# Reshaping a nanobody against Psb28

Psb28 is a cyanobacterial protein that helps assemble photosystem II. The site in question combines an exposed strand, a neighbouring helix and the loop at the end of the chain.

Target sequence: MTSPSIQFFAGLFEEMSNVSLRREVRTGKLIVVLQFEQLKAISGFNSFTKQSLNSLLLIDEEGEIRVTPSGTKFIFGGDEGDELKRVDCKFVVDPGEGFDRIMRFLHRYADANGMEYAEN

Starting nanobody: QVQLVESGGGLVQPGGSLRLSCAASGFTFSEDIMTWVRQAPGKGPEWIATIYFTGYAYYDDSTKGRFTISRDNAKNTLYLQMTSLKPEDTALYYCAKVLEIDIRLRRLTFDYRGPGTQVTVSS

Every structure and binding outcome here is a computational prediction, and none has been measured. Residues are numbered sequentially along each chain, without an antibody scheme. Each round makes two substitutions in the binder and compares the variant with the incumbent, the best design so far.

## Y52L and I101M

In the binder's CDR2, Tyr52 rests against target Leu21, Phe99 and Met103 and hydrogen-bonds to His107. In CDR3, Ile101 pairs its backbone with target Leu21. How does Y52L with I101M rate?

Harmful, by prediction. No reliable pose emerges, so the cause is uncertain, though leucine cannot supply tyrosine's hydrogen bond.

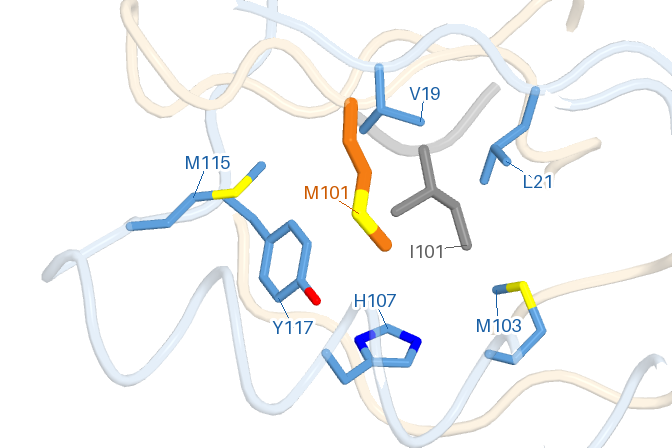
I101M near target Leu21 and Met103, with the old side chain gray, the new one orange and target residues blue. Throughout, dashed lines are the polar contacts of just the one model drawn; the description keeps to bonds found in a majority of the models.

## Y52T and I103V

Binder Tyr52 changes alongside Ile103, which pairs backbones with target Val19 and touches Val19, Leu106 and His107. Would you expect Y52T with I103V to loosen the hold?

Yes, the modelled hold loosens. The binder cannot be placed reliably; both smaller side chains may leave hydrophobic surface uncovered.

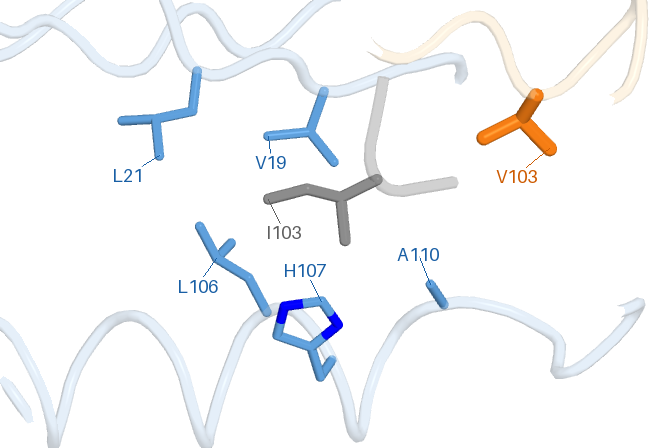
I103V overlaid on the incumbent's pose, near target Val19, Leu106 and His107.

## Y52L and F53L

Beside binder Tyr52, Phe53 nestles against target Leu30, Pro95 and Phe99. What happens if both become leucine?

Predicted binding weakens, and the pose is uncertain. Leucine is hydrophobic but may be a poor replacement for these broad rings.

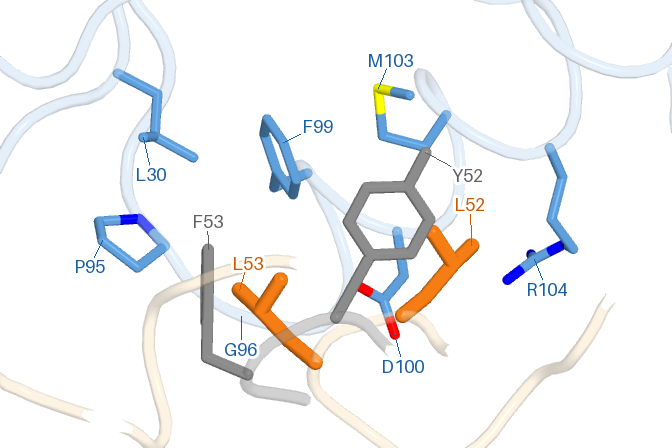
Y52L and F53L near target Leu30, Pro95 and Phe99.

## Y52F and L99E

Binder Tyr52 bonds to target His107 through its hydroxyl, while binder Leu99 touches target Asn120. What do Y52F and L99E do to affinity?

They lower the computed affinity, leaving no dependable pose. The missing hydroxyl or the new charge could be responsible.

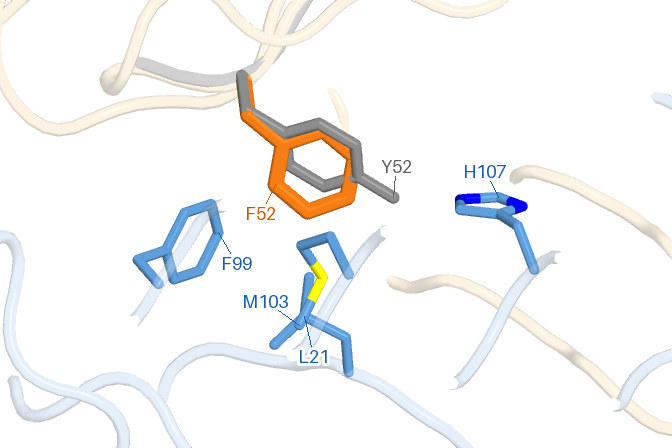
Y52F overlaid on the incumbent's pose, near target Phe99 and His107.

## R106I and R107L

Binder Arg106 bonds to the backbone of target Asp111 and Glu116 and lies against Gly114 and Met115. Binder Arg107 only grazes target Met115 and Glu116. Is binding better or worse with R106I and R107L?

Worse, by prediction. The pose is unresolved, but isoleucine's inability to make the side-chain bond to target Asp111 may matter.

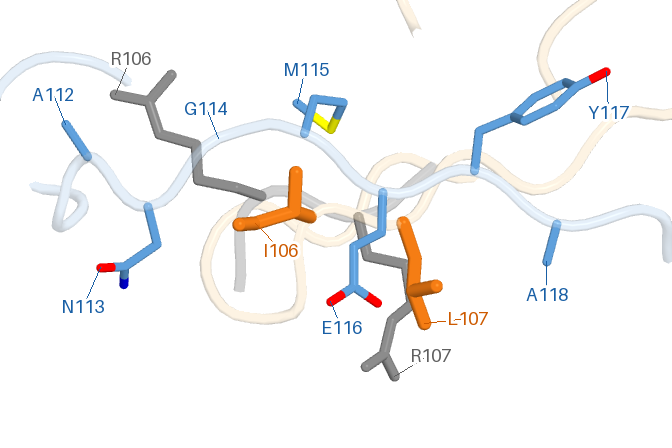
R106I and R107L overlaid on the incumbent's pose, near target Gly114, Met115 and Glu116.

## Y52I and I101V

Binder Tyr52 bridges the target's strand and helix, and binder Ile101 holds that strand by its backbone. How do Y52I and I101V change binding?

They erode predicted binding and give no trustworthy pose. Every Tyr52 replacement so far has lost, suggesting that ring and hydroxyl both matter, although none comes alone.

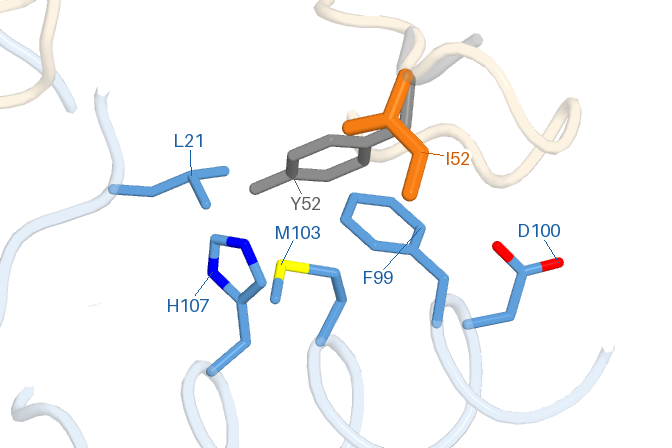
Y52I overlaid on the incumbent's pose, near target Leu21, Phe99 and His107.

## T54W and Y58L

Binder Thr54 touches target Phe99 and hydrogen-bonds to Asp100; binder Tyr58 leans on target His107 and Met115. How does T54W with Y58L rate?

It is predicted to be harmful. With no settled pose to inspect, one guess is that tryptophan crowds the start of the helix.

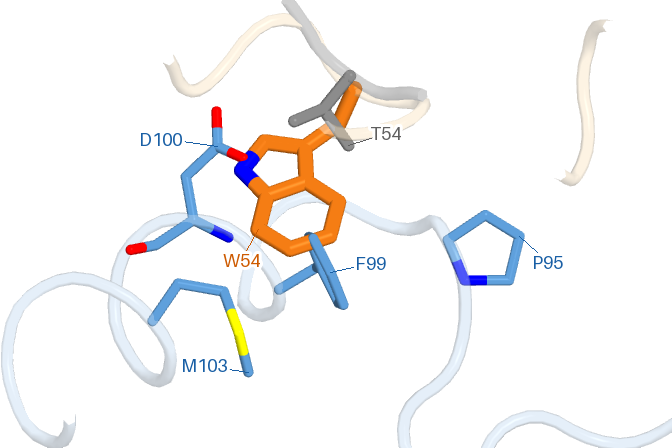
T54W overlaid on the incumbent's pose, near target Phe99 and Asp100.

## I33H and F53S

Ile33, in the binder's CDR1, touches target Leu21, while binder Phe53 covers target Leu30, Pro95 and Phe99. Should I33H with F53S loosen the hold?

Yes, the computed hold loosens, and no clear pose appears. Polar side chains probably suit this oily patch poorly.

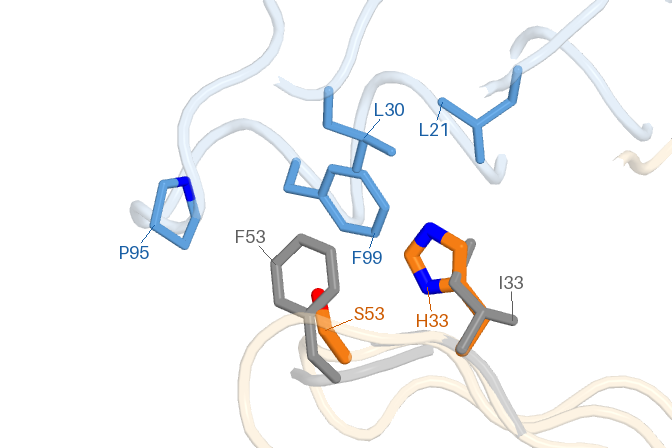
I33H and F53S overlaid on the incumbent's pose, near target Leu21, Leu30 and Phe99.

## I101V and L108I

Binder Ile101 pairs backbones with target Leu21. Binder Leu108 does so with target Glu116 and Ala118, also touching Met115 and Tyr117. What happens with I101V and L108I?

Predicted binding is roughly unchanged, so the start remains the incumbent. The contact with target Tyr117 goes, but these backbone bonds all survive, which may explain the tolerance.

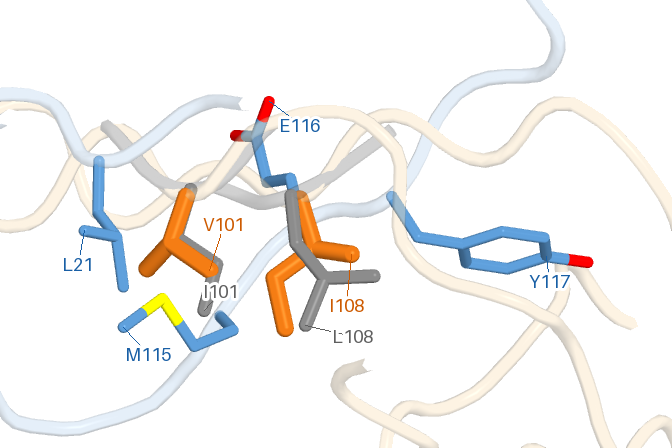
I101V and L108I near target Leu21, Met115 and Tyr117.

## Y58L and I103Y

Binder Tyr58 meets target His107 and Met115, and binder Ile103 sits among target Val19, Leu106 and His107. Is binding better or worse with Y58L and I103Y?

Better, by prediction, and this variant becomes the incumbent. Binder Tyr103 keeps the backbone bond and spreads across target Val19, Ser20, Leu21, Leu106 and Ala110, while binder Leu58 retains only target His107. Binder Leu99 also gains a backbone bond to target Arg23. The larger ring may fill the space between strand and helix better, though its effect is not isolated.

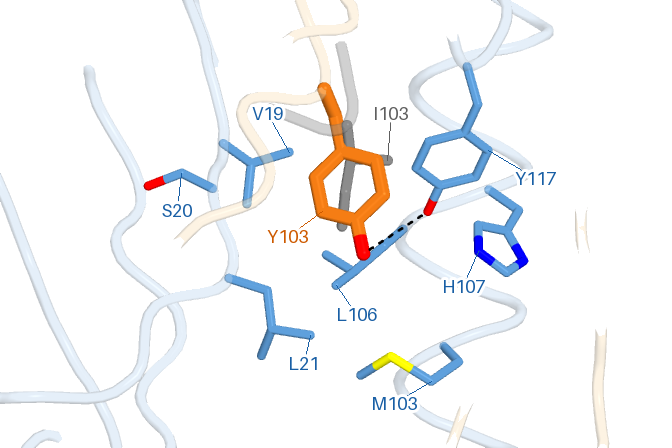
I103Y near target Val19, Ser20, Leu21 and Leu106.

## T54A and L108Y

Binder Thr54 still touches target Phe99 and bonds to Asp100, whereas binder Leu108 now just brushes target Ala118. What do T54A and L108Y do to affinity?

They lower predicted affinity, and both are dropped. The pose shifts: binder Ala54 touches target Glu97 and bonds to Asp100 through its own backbone, while binder Tyr108 finds no lasting contact. Losing threonine's hydroxyl may be the cost, but so may the shift.

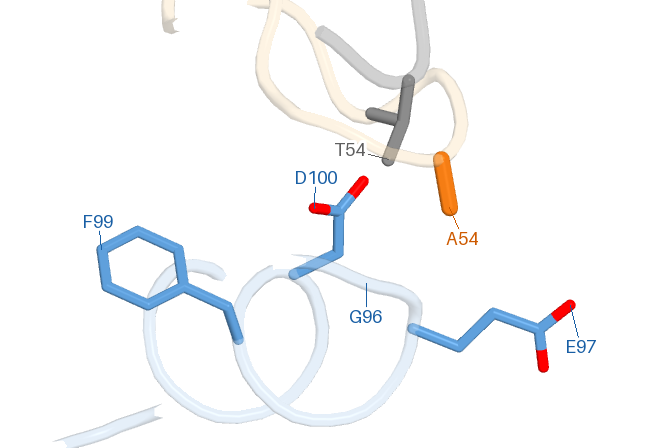
T54A near target Glu97 and Asp100.

## T54S and L58Y

Binder Thr54 sits against target Phe99 and Asp100, and binder Leu58 against target His107. How does binding change with T54S and the reversal L58Y?

Modelled binding gets a boost, and both carry forward. Binder Ser54 hydrogen-bonds to the backbone of target Glu97 and, through its own backbone, to Asp100. Binder Tyr58 touches target His107 and Ala112, and binder Phe53 adds a backbone bond to target Asp100. A smaller residue that keeps its hydroxyl may seat CDR2 more snugly, though the restored ring could also help.

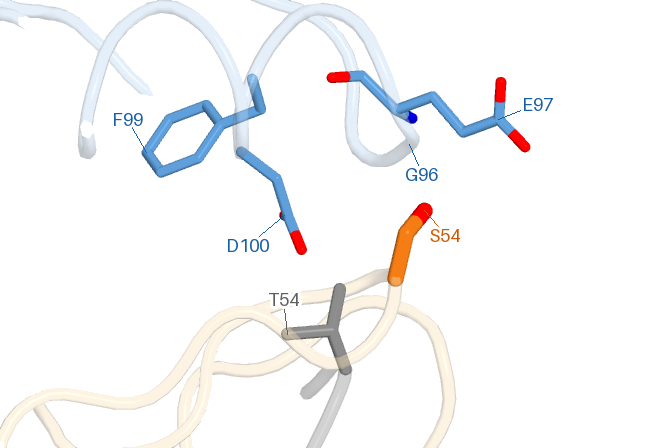
T54S near target Gly96, Glu97 and Asp100.

## Y52N and L108W

In this incumbent, binder Tyr52 contacts target Phe99, Met103 and His107. Binder Leu108 touches target Met115 and pairs backbones with Glu116 and Ala118. How does Y52N with L108W rate?

Very harmful, by prediction, with no credible pose. Losing the ring at binder position 52 fits the earlier pattern, and tryptophan's bulk may add trouble.

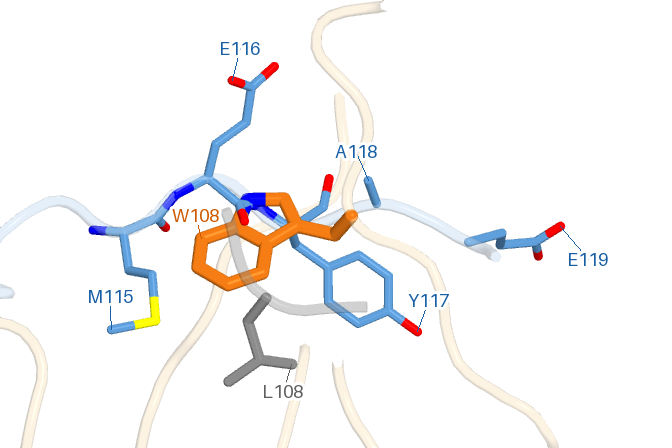
L108W overlaid on the incumbent's pose, near target Met115, Glu116 and Tyr117.

## E31V and Y103I

Binder Glu31 touches target Pro95 and bonds through its backbone to Arg23. Binder Tyr103 now contacts target Val19, His107 and Ala112, hydrogen-bonding to the first two. Would E31V with Y103I loosen the hold?

Yes, the predicted hold loosens sharply. Both positions keep their backbone bonds, but binder Val31 loses target Pro95, and binder Ile103 cannot hydrogen-bond to target His107. Binder Phe53 also loses its bond to target Asp100. This fits a preference for tyrosine at 103, although E31V may share the blame.

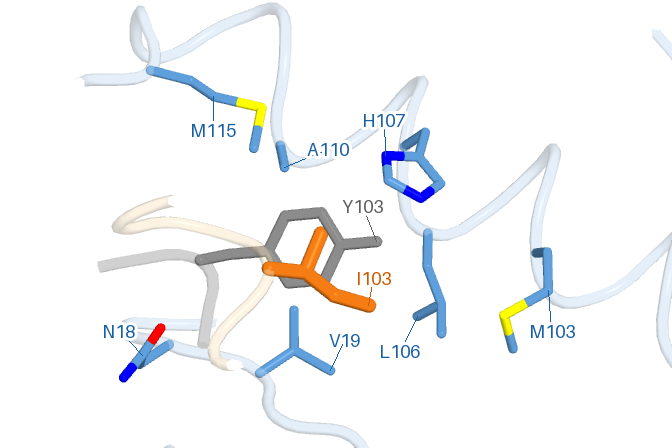
Y103I near target Val19, Leu106 and His107.

## D32N and L108Y

Binder Asp32 forms a salt bridge with target Arg23, and binder Leu108 lies along target Met115, Glu116 and Ala118. What happens with D32N and L108Y?

Predicted binding improves, giving a new incumbent. Binder Asn32 hydrogen-bonds to target Arg23, while binder Tyr108 has no stable contact. The pose shifts, bringing binder Tyr58 to target Asp111 and binder Tyr103 from target Val19 to the backbone of Ala118.

The substituted residues' own contacts do not explain the gain. L108Y also appears in a losing pair, so any benefit from it probably depends on context.

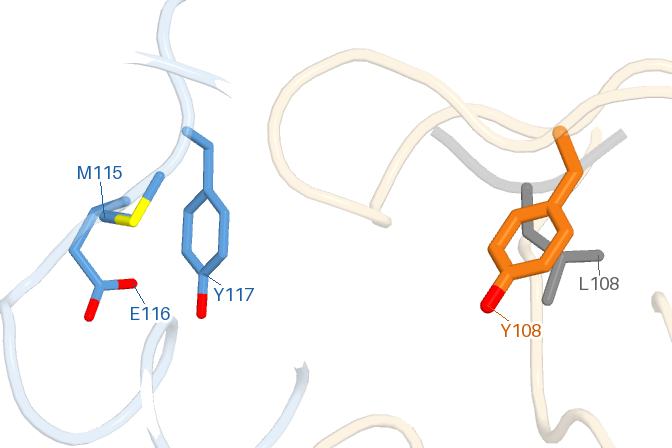
L108Y near target Met115, Glu116 and Tyr117.

## F53M and R107Y

Binder Phe53 fits against target Leu30, Pro95, Gly96 and Phe99, with a backbone bond to Asp100. Binder Arg107 hardly reaches target Asn120. What do F53M and R107Y do to affinity?

They greatly lower the expected affinity, and the pose becomes uncertain. Given how much more Phe53 touches, exchanging its rigid ring for flexible methionine is the likelier cause.

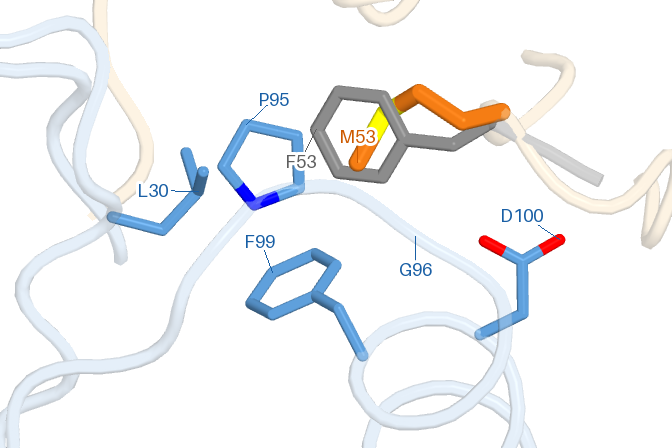
F53M overlaid on the incumbent's pose, near target Leu30, Pro95 and Phe99.

## Y58F and L99W

Binder Tyr58 rests on target His107 and hydrogen-bonds to Asp111, while binder Leu99 pairs backbones with target Arg23. Is binding better or worse with Y58F and L99W?

Far worse, by prediction, so the incumbent stays. Binder Trp99 keeps the backbone bond, but binder Phe58 loses target Asp111, and binder Tyr103 loses its bond to target Ala118. The missing hydroxyl may matter in this pose, or tryptophan may disturb CDR3.

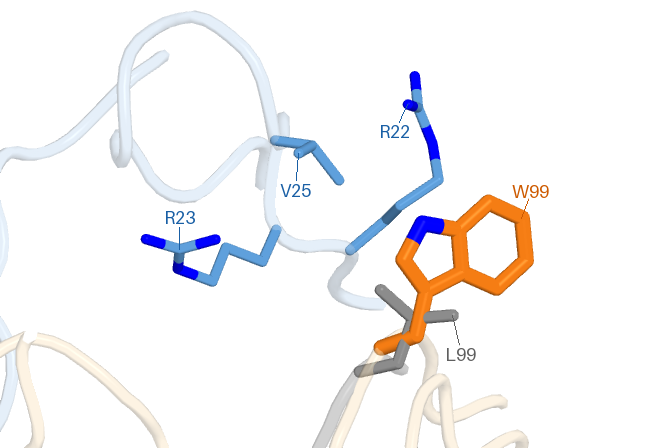
L99W near target Arg22, Arg23 and Val25.

## D32N, T54S, I103Y and L108Y together

The best design carries these four substitutions, and its predicted binding is far better than the start's.

Final sequence: QVQLVESGGGLVQPGGSLRLSCAASGFTFSENIMTWVRQAPGKGPEWIATIYFSGYAYYDDSTKGRFTISRDNAKNTLYLQMTSLKPEDTALYYCAKVLEIDYRLRRYTFDYRGPGTQVTVSS

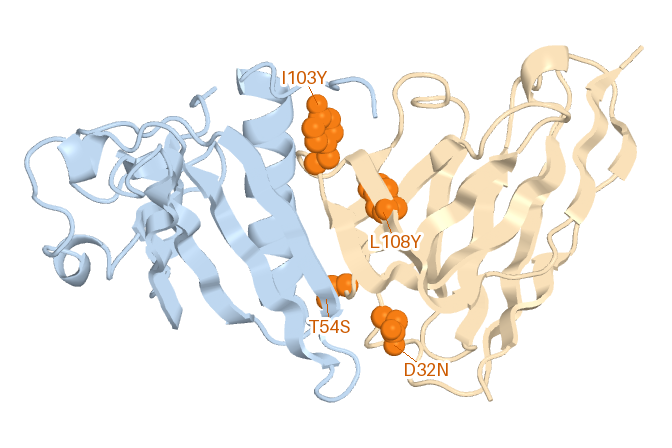
The final complex, with the target pale blue, the binder pale orange and side chains that differ from the start as orange spheres.

## What Psb28 wants from a binder

The predictions favor an aromatic CDR2 against the target helix. Binder Tyr52 covers target Phe99 and Met103 and bonds to His107, while binder Phe53 fills the patch around target Leu30 and Pro95. Binder Tyr56, never varied, also lies along the helix. The best design has a small, hydroxyl-bearing serine at 54 beside target Glu97, and a tyrosine at 58 reaching target Asp111.

In CDR3, they favor backbone pairing from binder positions 99 and 101 to target Arg23 and Leu21, along with tyrosine at binder position 103. In the final pose, binder Leu105 supplies the hydrophobic contact with target Val19 and Leu106, and binder Arg106 forms a salt bridge with target Asp111. A neutral hydrogen-bonding side chain appears sufficient at binder position 32, and 108 need not touch the target steadily.

The predictions argue against replacing binder Tyr52 or Phe53, putting tryptophan or alanine at 54, shrinking 103, or making both 106 and 107 hydrophobic. Because every substitution comes with a partner, these preferences are inferences from the whole series.